User: How does this 88-residue minibinder sit on its target, a cytochrome b561 bacterial/Ni-hydrogenase domain-containing protein from Alphaproteobacteria?

Starting binder: LLALLAQAPTDPEAAREAARQIKAILKIWKKRPQEFAKKMVRKYVESKGGSSSEVKKALEKMDAEVDQNFESGMIRHILAPLGYHPDQ

Target: MLTASRKDYGSIAKLFHWVLAIVILWQLFTGINLHGMEFSAQKAQFIWFHQVIGTLIFSLIALRLIWRFYNRPKFEDSLPKLHKWGSKIVHFLLYALCLWLPIQGSLMTWAGGFDVYLVGLIKVPALVAENKEMYPTFVSFHYTTAMALLSLTLIHIGAGLYHRFITKDAHGVWKRMAVSVQTSNLDK

This is the structural model for those sequences.
């Protein structure tokens, strides 16, 4: 009974991870397309929704980190220490970049002379004044950091796919993944 | 709002209040991308040396487009990363 409740929390965390992963990938692709688009009224509307989703990602990741601090995981893996170190570094960098990109986007938006609305609803007081000279630098920095996150995400996905497809224990790996919807999360 | 949604199946007044709050939120969401886009169009035209007349024309074109095609604009935004570009 208590074990089933804790396994249900593990399943919720895995669901949260996959939802965030899809939203982050969507955000990265929309950002790349916006960077390549010529200016238009339509582009301006797309920039608004990109900002809404970006602040949503920030809020969700912040909540996930707060929740993790209150509910420190007791289900430690027994993976080899080499894989554990690599996974920790990649996860730390993913969290850091996912929090930093929306902050960069907000700084860029304020430097351009526009307001930032958290999830399109709540105005966030500007921390940076309009600065036409710095605006192109903020844009370039935001795009470059987004490319770094994309690269890290591809590495993360590749490592996960390697584990899924290359391991000879496909039955055990697949079975644990299927059961983790109702139990504890084995990977992330 | 969440408390109202939880009560809505069994309380018709909670359901009506939840609907009013959702409608108010959607009205704000519909207006804000338009307001943001107008400001950005103005700044863009002015940055290219555009006159007040050119700014007014760009905003009038945008107002007509937004009033007519808000939902279509959202669909294009969703599909743009997939290479969808109608009439382009």
């Amino acid at each position: 009974m208590l074990t089933a409740s804790r396994k249900d929390y593990g399943s919720i965390a895995k669901l949260f991870h996959w939802v965030l992963a899809i939203v982050i990938l969507w955000q990265l692709f929309t950002g790349i397309n916006l960077h390549g688009m010529e200016f238009s009224a339509q582009k301006a509307q797309f920039i608004w929704f990109h900002q809404v989703i970006g602040t949503l990602i920030f809020s969700l990741i912040a909540l996930r980190l707060i929740w993790r601090f209150y509910n420190r995981p007791k289900f430690e893996d027994s993976l080899p220490k080499l894989h554990k170190w690599g996974s920790k570094i990649v996860h730390f960098l993913l969290y850091a970049l996912c929090l930093w990109l929306p902050i960069q986007g907000s700084l860029m938006t304020w430097a351009g002379g526009f307001d930032v609305y958290l999830v399109g609803l709540i105005k966030v007081p500007a921390l940076v004044a309009e600065n036409k000279e710095m605006y192109p630098t903020f844009v370039s920095f935001h795009y470059t950091t987004a490319m770094a996150l994309l690269s890290l995400t591809l590495i993360h996905i590749g490592a996960g796919l390697y584990h899924r497809f290359i391991t000879k224990d496909a039955h055990g790996v697949w079975k644990r993944m299927a059961v983790s919807v109702q139990t504890s999360n084995l990977d992330k | 709002l969440l408390a109202l949604l939880a009560q809505a199946p069994t309380d018709p007044e909670a359901a009506r209040e939840a609907a009013r709050q959702i409608k108010a939120i959607l009205k704000i969401w519909k207006k804000r991308p338009q307001e943001f886009a107008k400001k950005m169009v103005r700044k863009y035209v002015e940055s290219k040396g555009g006159s007040s007349s050119e700014v007014k024309k760009a905003l009038e074109k945008m107002d007509a487009e937004v009033d007519q095609n808000f939902e279509s604009g959202m669909i294009r935004h969703i599909l743009a990363p997939l290479g969808y570009h109608p009439d382009q």

Reply: It leans mainly on its second helix. There, W29, R32 and P33 gather around target W48 and L121, while F36, M40, V41 and Y44 cover a hydrophobic patch including target F39, A44 and F114. Binder K43 forms a salt bridge with target E130, and helix 4 lies against target W26, T30, F46 and F49. All structures and outcomes here are computed predictions, not experimental measurements.

User: What does V41I do to the binder?

Reply: Predicted affinity is higher, so the edit enters the parent sequence, the best design so far. Both side chains reach from helix 2 to target F39 and A41. Isoleucine's extra carbon may fill that nonpolar space more snugly.

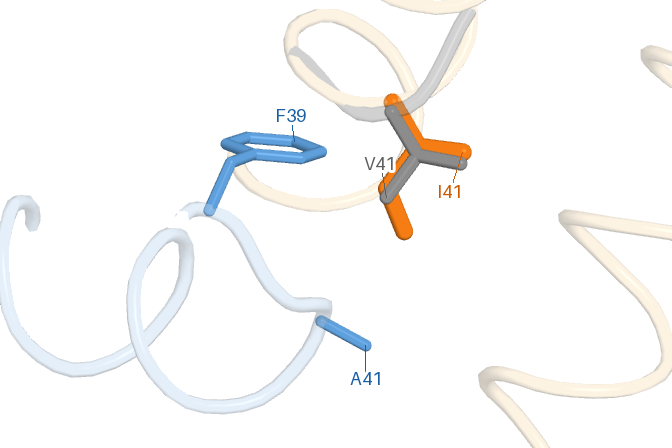
V41I beside target F39 and A41, with the old side chain gray, the new one orange and target residues blue. Only one of the repeated predictions is pictured each time, with dashes for its possible hydrogen bonds; the text goes by what most predictions agree on, which may be fewer bonds.

User: What about K39L?

Reply: This variant is predicted to bind worse, and K39 stays. The helix 2 lysine rests against target F114 and hydrogen-bonds to the backbone of target G113. Leucine still meets the ring but cannot make that bond, a likely cost despite a new contact between binder F70 and target Q45.

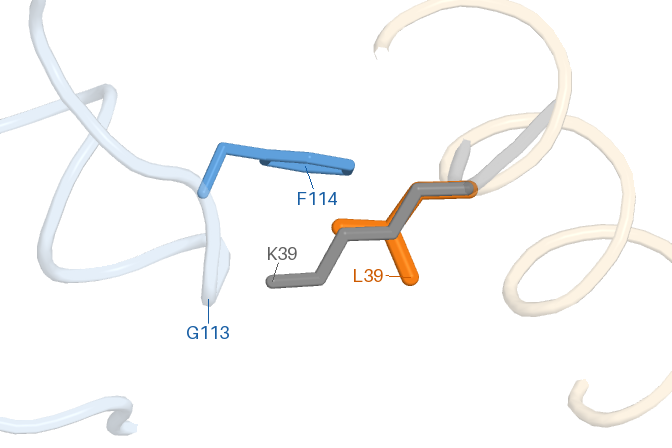
K39L with target G113 and F114.

User: And I41E?

Reply: Computed binding goes down sharply, so isoleucine remains. No reliable bound arrangement emerges. Presumably a charged carboxylate is poorly suited to the nonpolar surface of target F39 and A41.

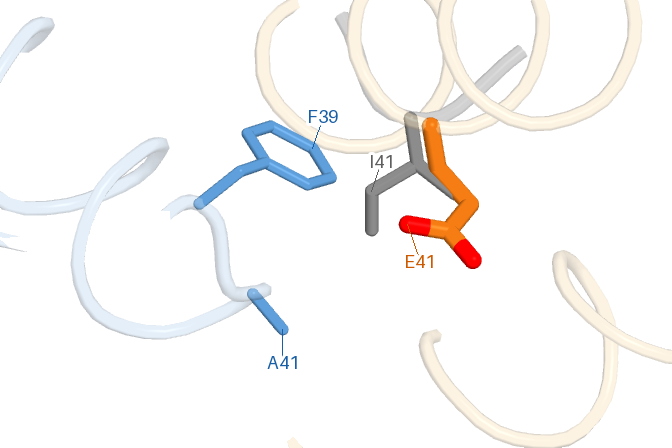
I41E near target F39 and A41.

User: How does D87S fare?

Reply: It gives a predicted gain and joins the parent sequence. The edit removes a negative charge from a binder loop, but neither residue touches the target consistently, so the contacts don't explain the result.

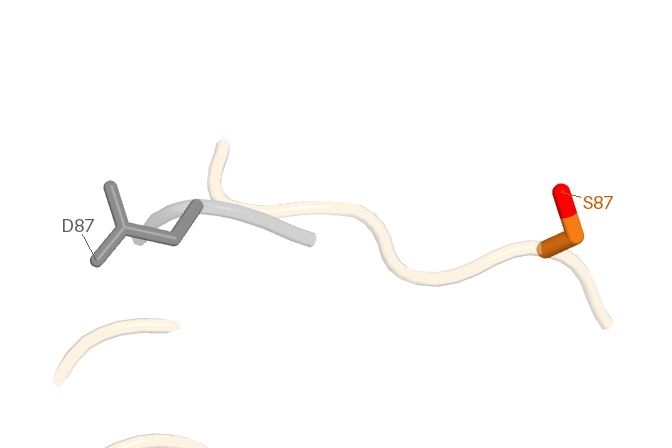
D87S, with the old binder overlaid on the new pose and no target residue close enough to draw.

User: What happens with W29F and K43R together?

Reply: The variant is a far poorer predicted binder, without a dependable pose, and is dropped. In the parent sequence's helix 2, W29 hydrogen-bonds to the backbone of target V119 and lies against G120 and L121, while binder K43 meets target F114 and pairs with E130. Phenylalanine lacks tryptophan's hydrogen-bond donor, and arginine carries its charge on a bulkier group. Either edit could be responsible.

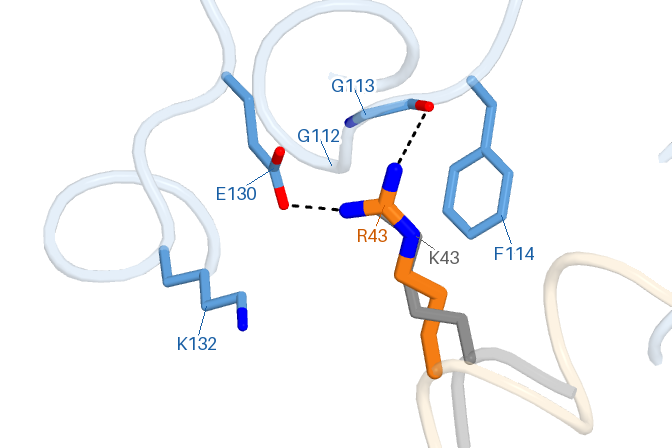
K43R among target G112, G113, F114, E130 and K132.

User: And I41L with Y44L?

Reply: That brings a large predicted loss, and neither is kept. Both original helix 2 residues touch target F39, with I41 also reaching target A41, whereas the variant cannot be placed with confidence. Leucine is hydrophobic too, which suggests that shape matters here, though the two effects cannot be separated.

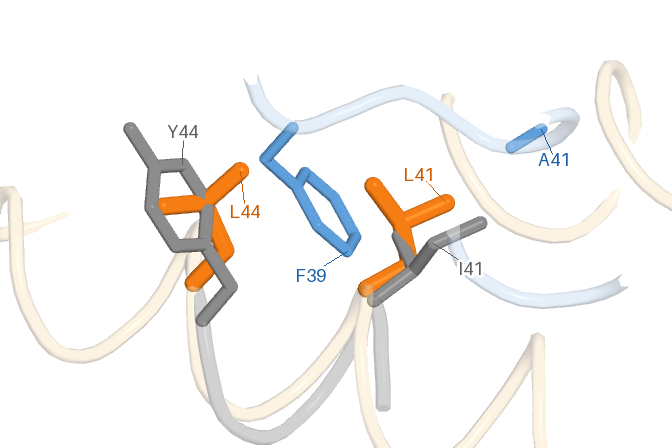
I41L and Y44L beside target F39 and A41.

User: What does P81G do?

Reply: Predicted affinity is lower, so proline stays. Its ring in helix 4 nestles against target W26, F29 and T30, while glycine makes no lasting contact. The missing nonpolar surface and a looser backbone may both contribute.

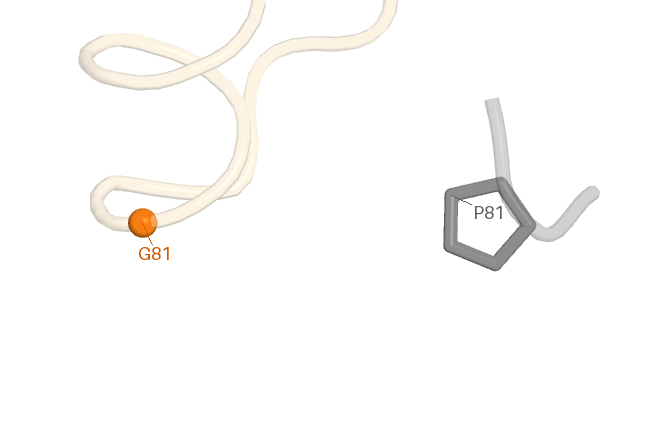
P81G, with the old binder superimposed on the new pose and no target residue within drawing range.

User: Suppose P33M, V55G and P81G are combined?

Reply: Computed binding goes down, leaving the parent sequence unchanged. In helix 2, M33 keeps proline's contacts with target W48 and F49 and adds Q45, but binder G81 only grazes target W26. Position 55, in helix 3, has no stable target contact either way. Elsewhere, binder D67 loses its backbone hydrogen bond to target Q45. P81G was unfavorable alone, but the other edits may share the blame.

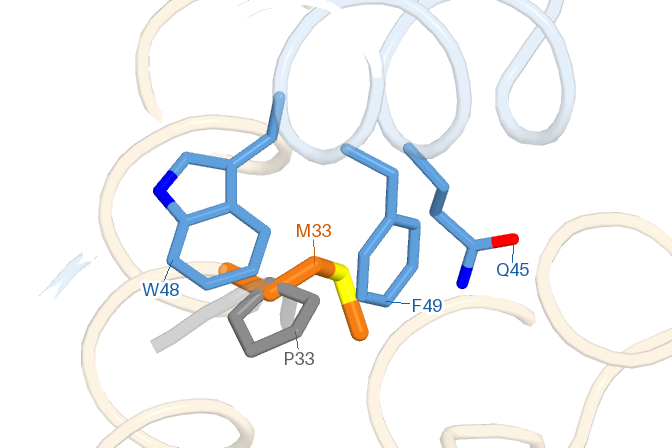
P33M with target Q45, W48 and F49.

User: How about R32N with H77P?

Reply: This variant is predicted to bind much worse and is set aside. Asparagine keeps arginine's contacts with target W48 and Y117 and its hydrogen bond to the G120 backbone, but loses the bond to target L121. In helix 4, H77 sat against target T30, F46, F49 and H50; proline gives these up and may distort the helix. The whole pose shifts, and neither edit's effect is isolated.

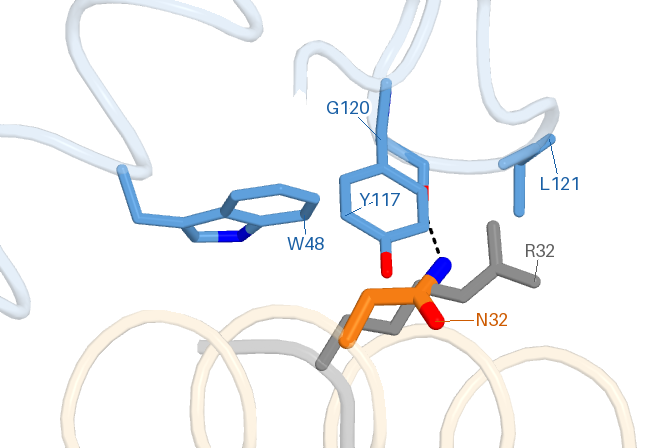
R32N beside target W48, Y117, G120 and L121.

User: What comes of R76S, H77Y and A80F?

Reply: The variant is a better predicted binder, and all three helix 4 edits carry forward. S76 touches target F46, as arginine did. Y77 retains histidine's neighbors, reaches target I53, and hydrogen-bonds to target Q27, T30 and H50. Where A80 met only target F46, F80 also covers target T30, N33, L34 and M37. The larger rings plausibly suit this mixed polar and hydrophobic surface, but the credit belongs to the set.

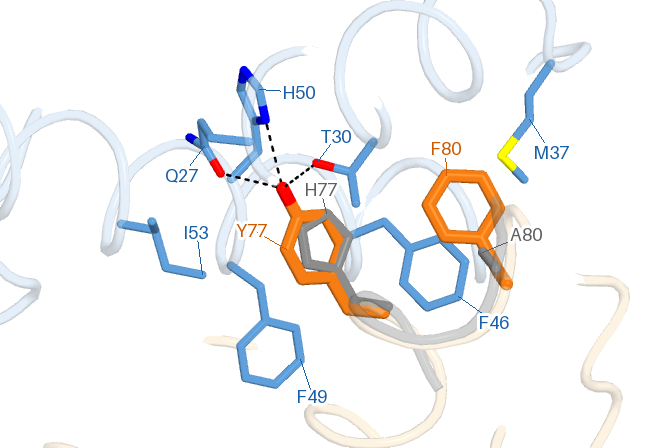
H77Y and A80F with target Q27, T30, M37, F46, F49, H50 and I53.

User: And M62P plus F80G?

Reply: Predicted affinity is far lower, and both are discarded. In helix 3, P62 loses methionine's contact with target A41, while G80 gives up the whole patch that phenylalanine covered. Proline and glycine also tend to destabilize helices, so lost packing and a weakened fold are both possible causes.

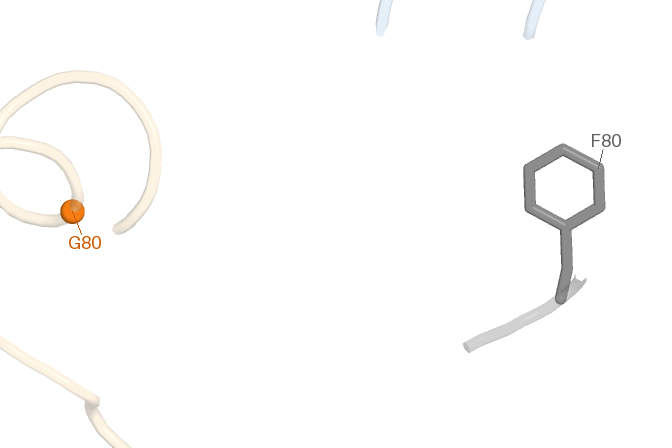
F80G, with the old binder laid over the new pose and no target residue near enough to show.

User: What about P33M alone?

Reply: It is a predicted loss, so P33 remains. Proline touches target W48 and F49; methionine here trades F49 for target Q45. Nearby, binder W29 leaves target L121 and meets V52. The longer side chain may unsettle how this part of helix 2 sits.

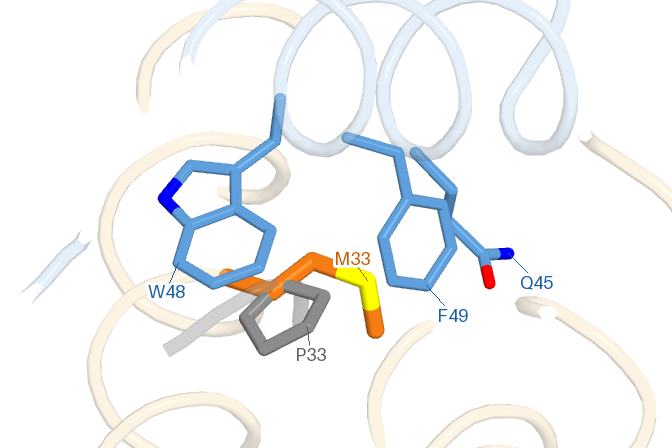
P33M near target Q45, W48 and F49.

User: How does P81W do?

Reply: It makes a poorer predicted binder and is not adopted. Tryptophan keeps proline's contacts with target F29, T30 and N33 and adds W26, L34, M37 and F46. However, binder Y77 loses its hydrogen bonds to target Q27 and H50, and binder S76 leaves target F46. The bulky ring seems to gain surface at its neighbors' expense.

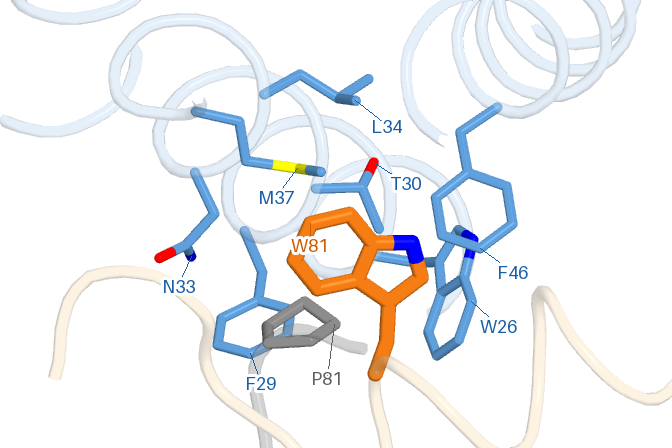
P81W among target W26, F29, T30, N33, L34, M37 and F46.

User: What do Q21R and A37M do together?

Reply: Computed binding goes up, and both helix 2 edits enter the parent sequence. Binder M37 keeps alanine's contacts with target A44 and Q45 and extends to A41, while position 21 has no consistent target contact before or after. A flexible methionine settling over small alanines is a plausible reason, though neither edit appears alone.

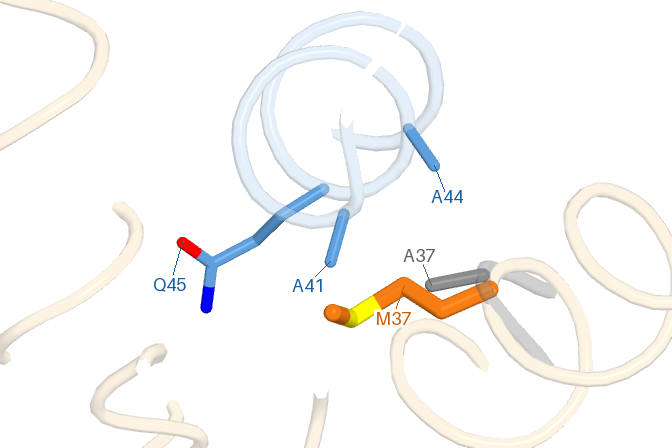
A37M beside target A41, A44 and Q45.

User: And R32Y, M40A and P81S?

Reply: Together they give a large predicted loss, so the parent sequence stands. Y32 stays against target W48 and Y117 but lacks arginine's hydrogen bonds to the target backbone at G120 and L121. A40 still touches target F39 and F114 but no longer reaches A44 or I47. S81 trades target T30 and N33 for a hydrogen bond to W26, and binder Y77 loses its bonds to target Q27 and H50. Several costs probably add up.

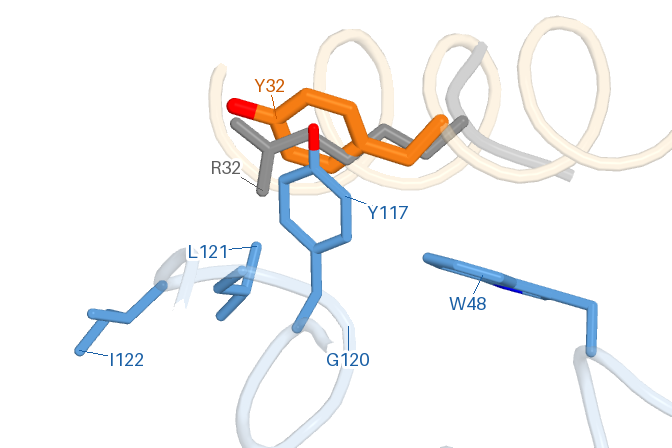
R32Y with target W48, Y117, G120, L121 and I122.

User: Which design comes out best overall?

Reply: The one carrying Q21R, A37M, V41I, R76S, H77Y, A80F and D87S. It is predicted to bind far better than the starting design, and its interface is modelled with confidence.

Final binder: LLALLAQAPTDPEAAREAARRIKAILKIWKKRPQEFMKKMIRKYVESKGGSSSEVKKALEKMDAEVDQNFESGMISYILFPLGYHPSQ

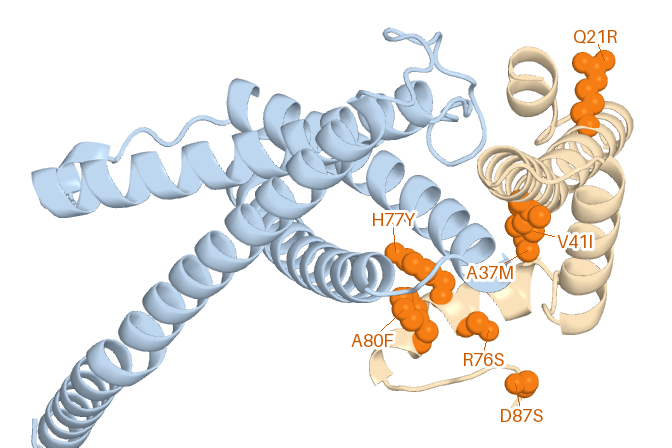
The final complex, with the target pale blue, the binder pale orange and side chains that differ from the start as orange spheres.

User: What does this target want from a binder?

Reply: The predictions favor fitted hydrophobic side chains along helix 2: F36 and M40 against target I47 and F114, M37 over target A41 and A44, and I41 and Y44 at target F39. Around them they favor hydrogen-bond donors at binder W29, R32 and K39, which reach the target's loop backbone, along with K43 opposite target E130.

On helix 4, they favor an aromatic that can hydrogen-bond at 77, facing target Q27, T30 and H50, and a nonpolar ring at 80, by target L34 and F46. Compact prolines suit binder positions 33 and 81. At the interface, single edits support the choices at 33, 39, 41 and 81; the rest are inferred from contacts or combined edits.

The predictions argue against a negative charge at binder position 41, against swapping contacting helix residues for glycine or proline, and against added bulk that costs a neighbor its hydrogen bonds.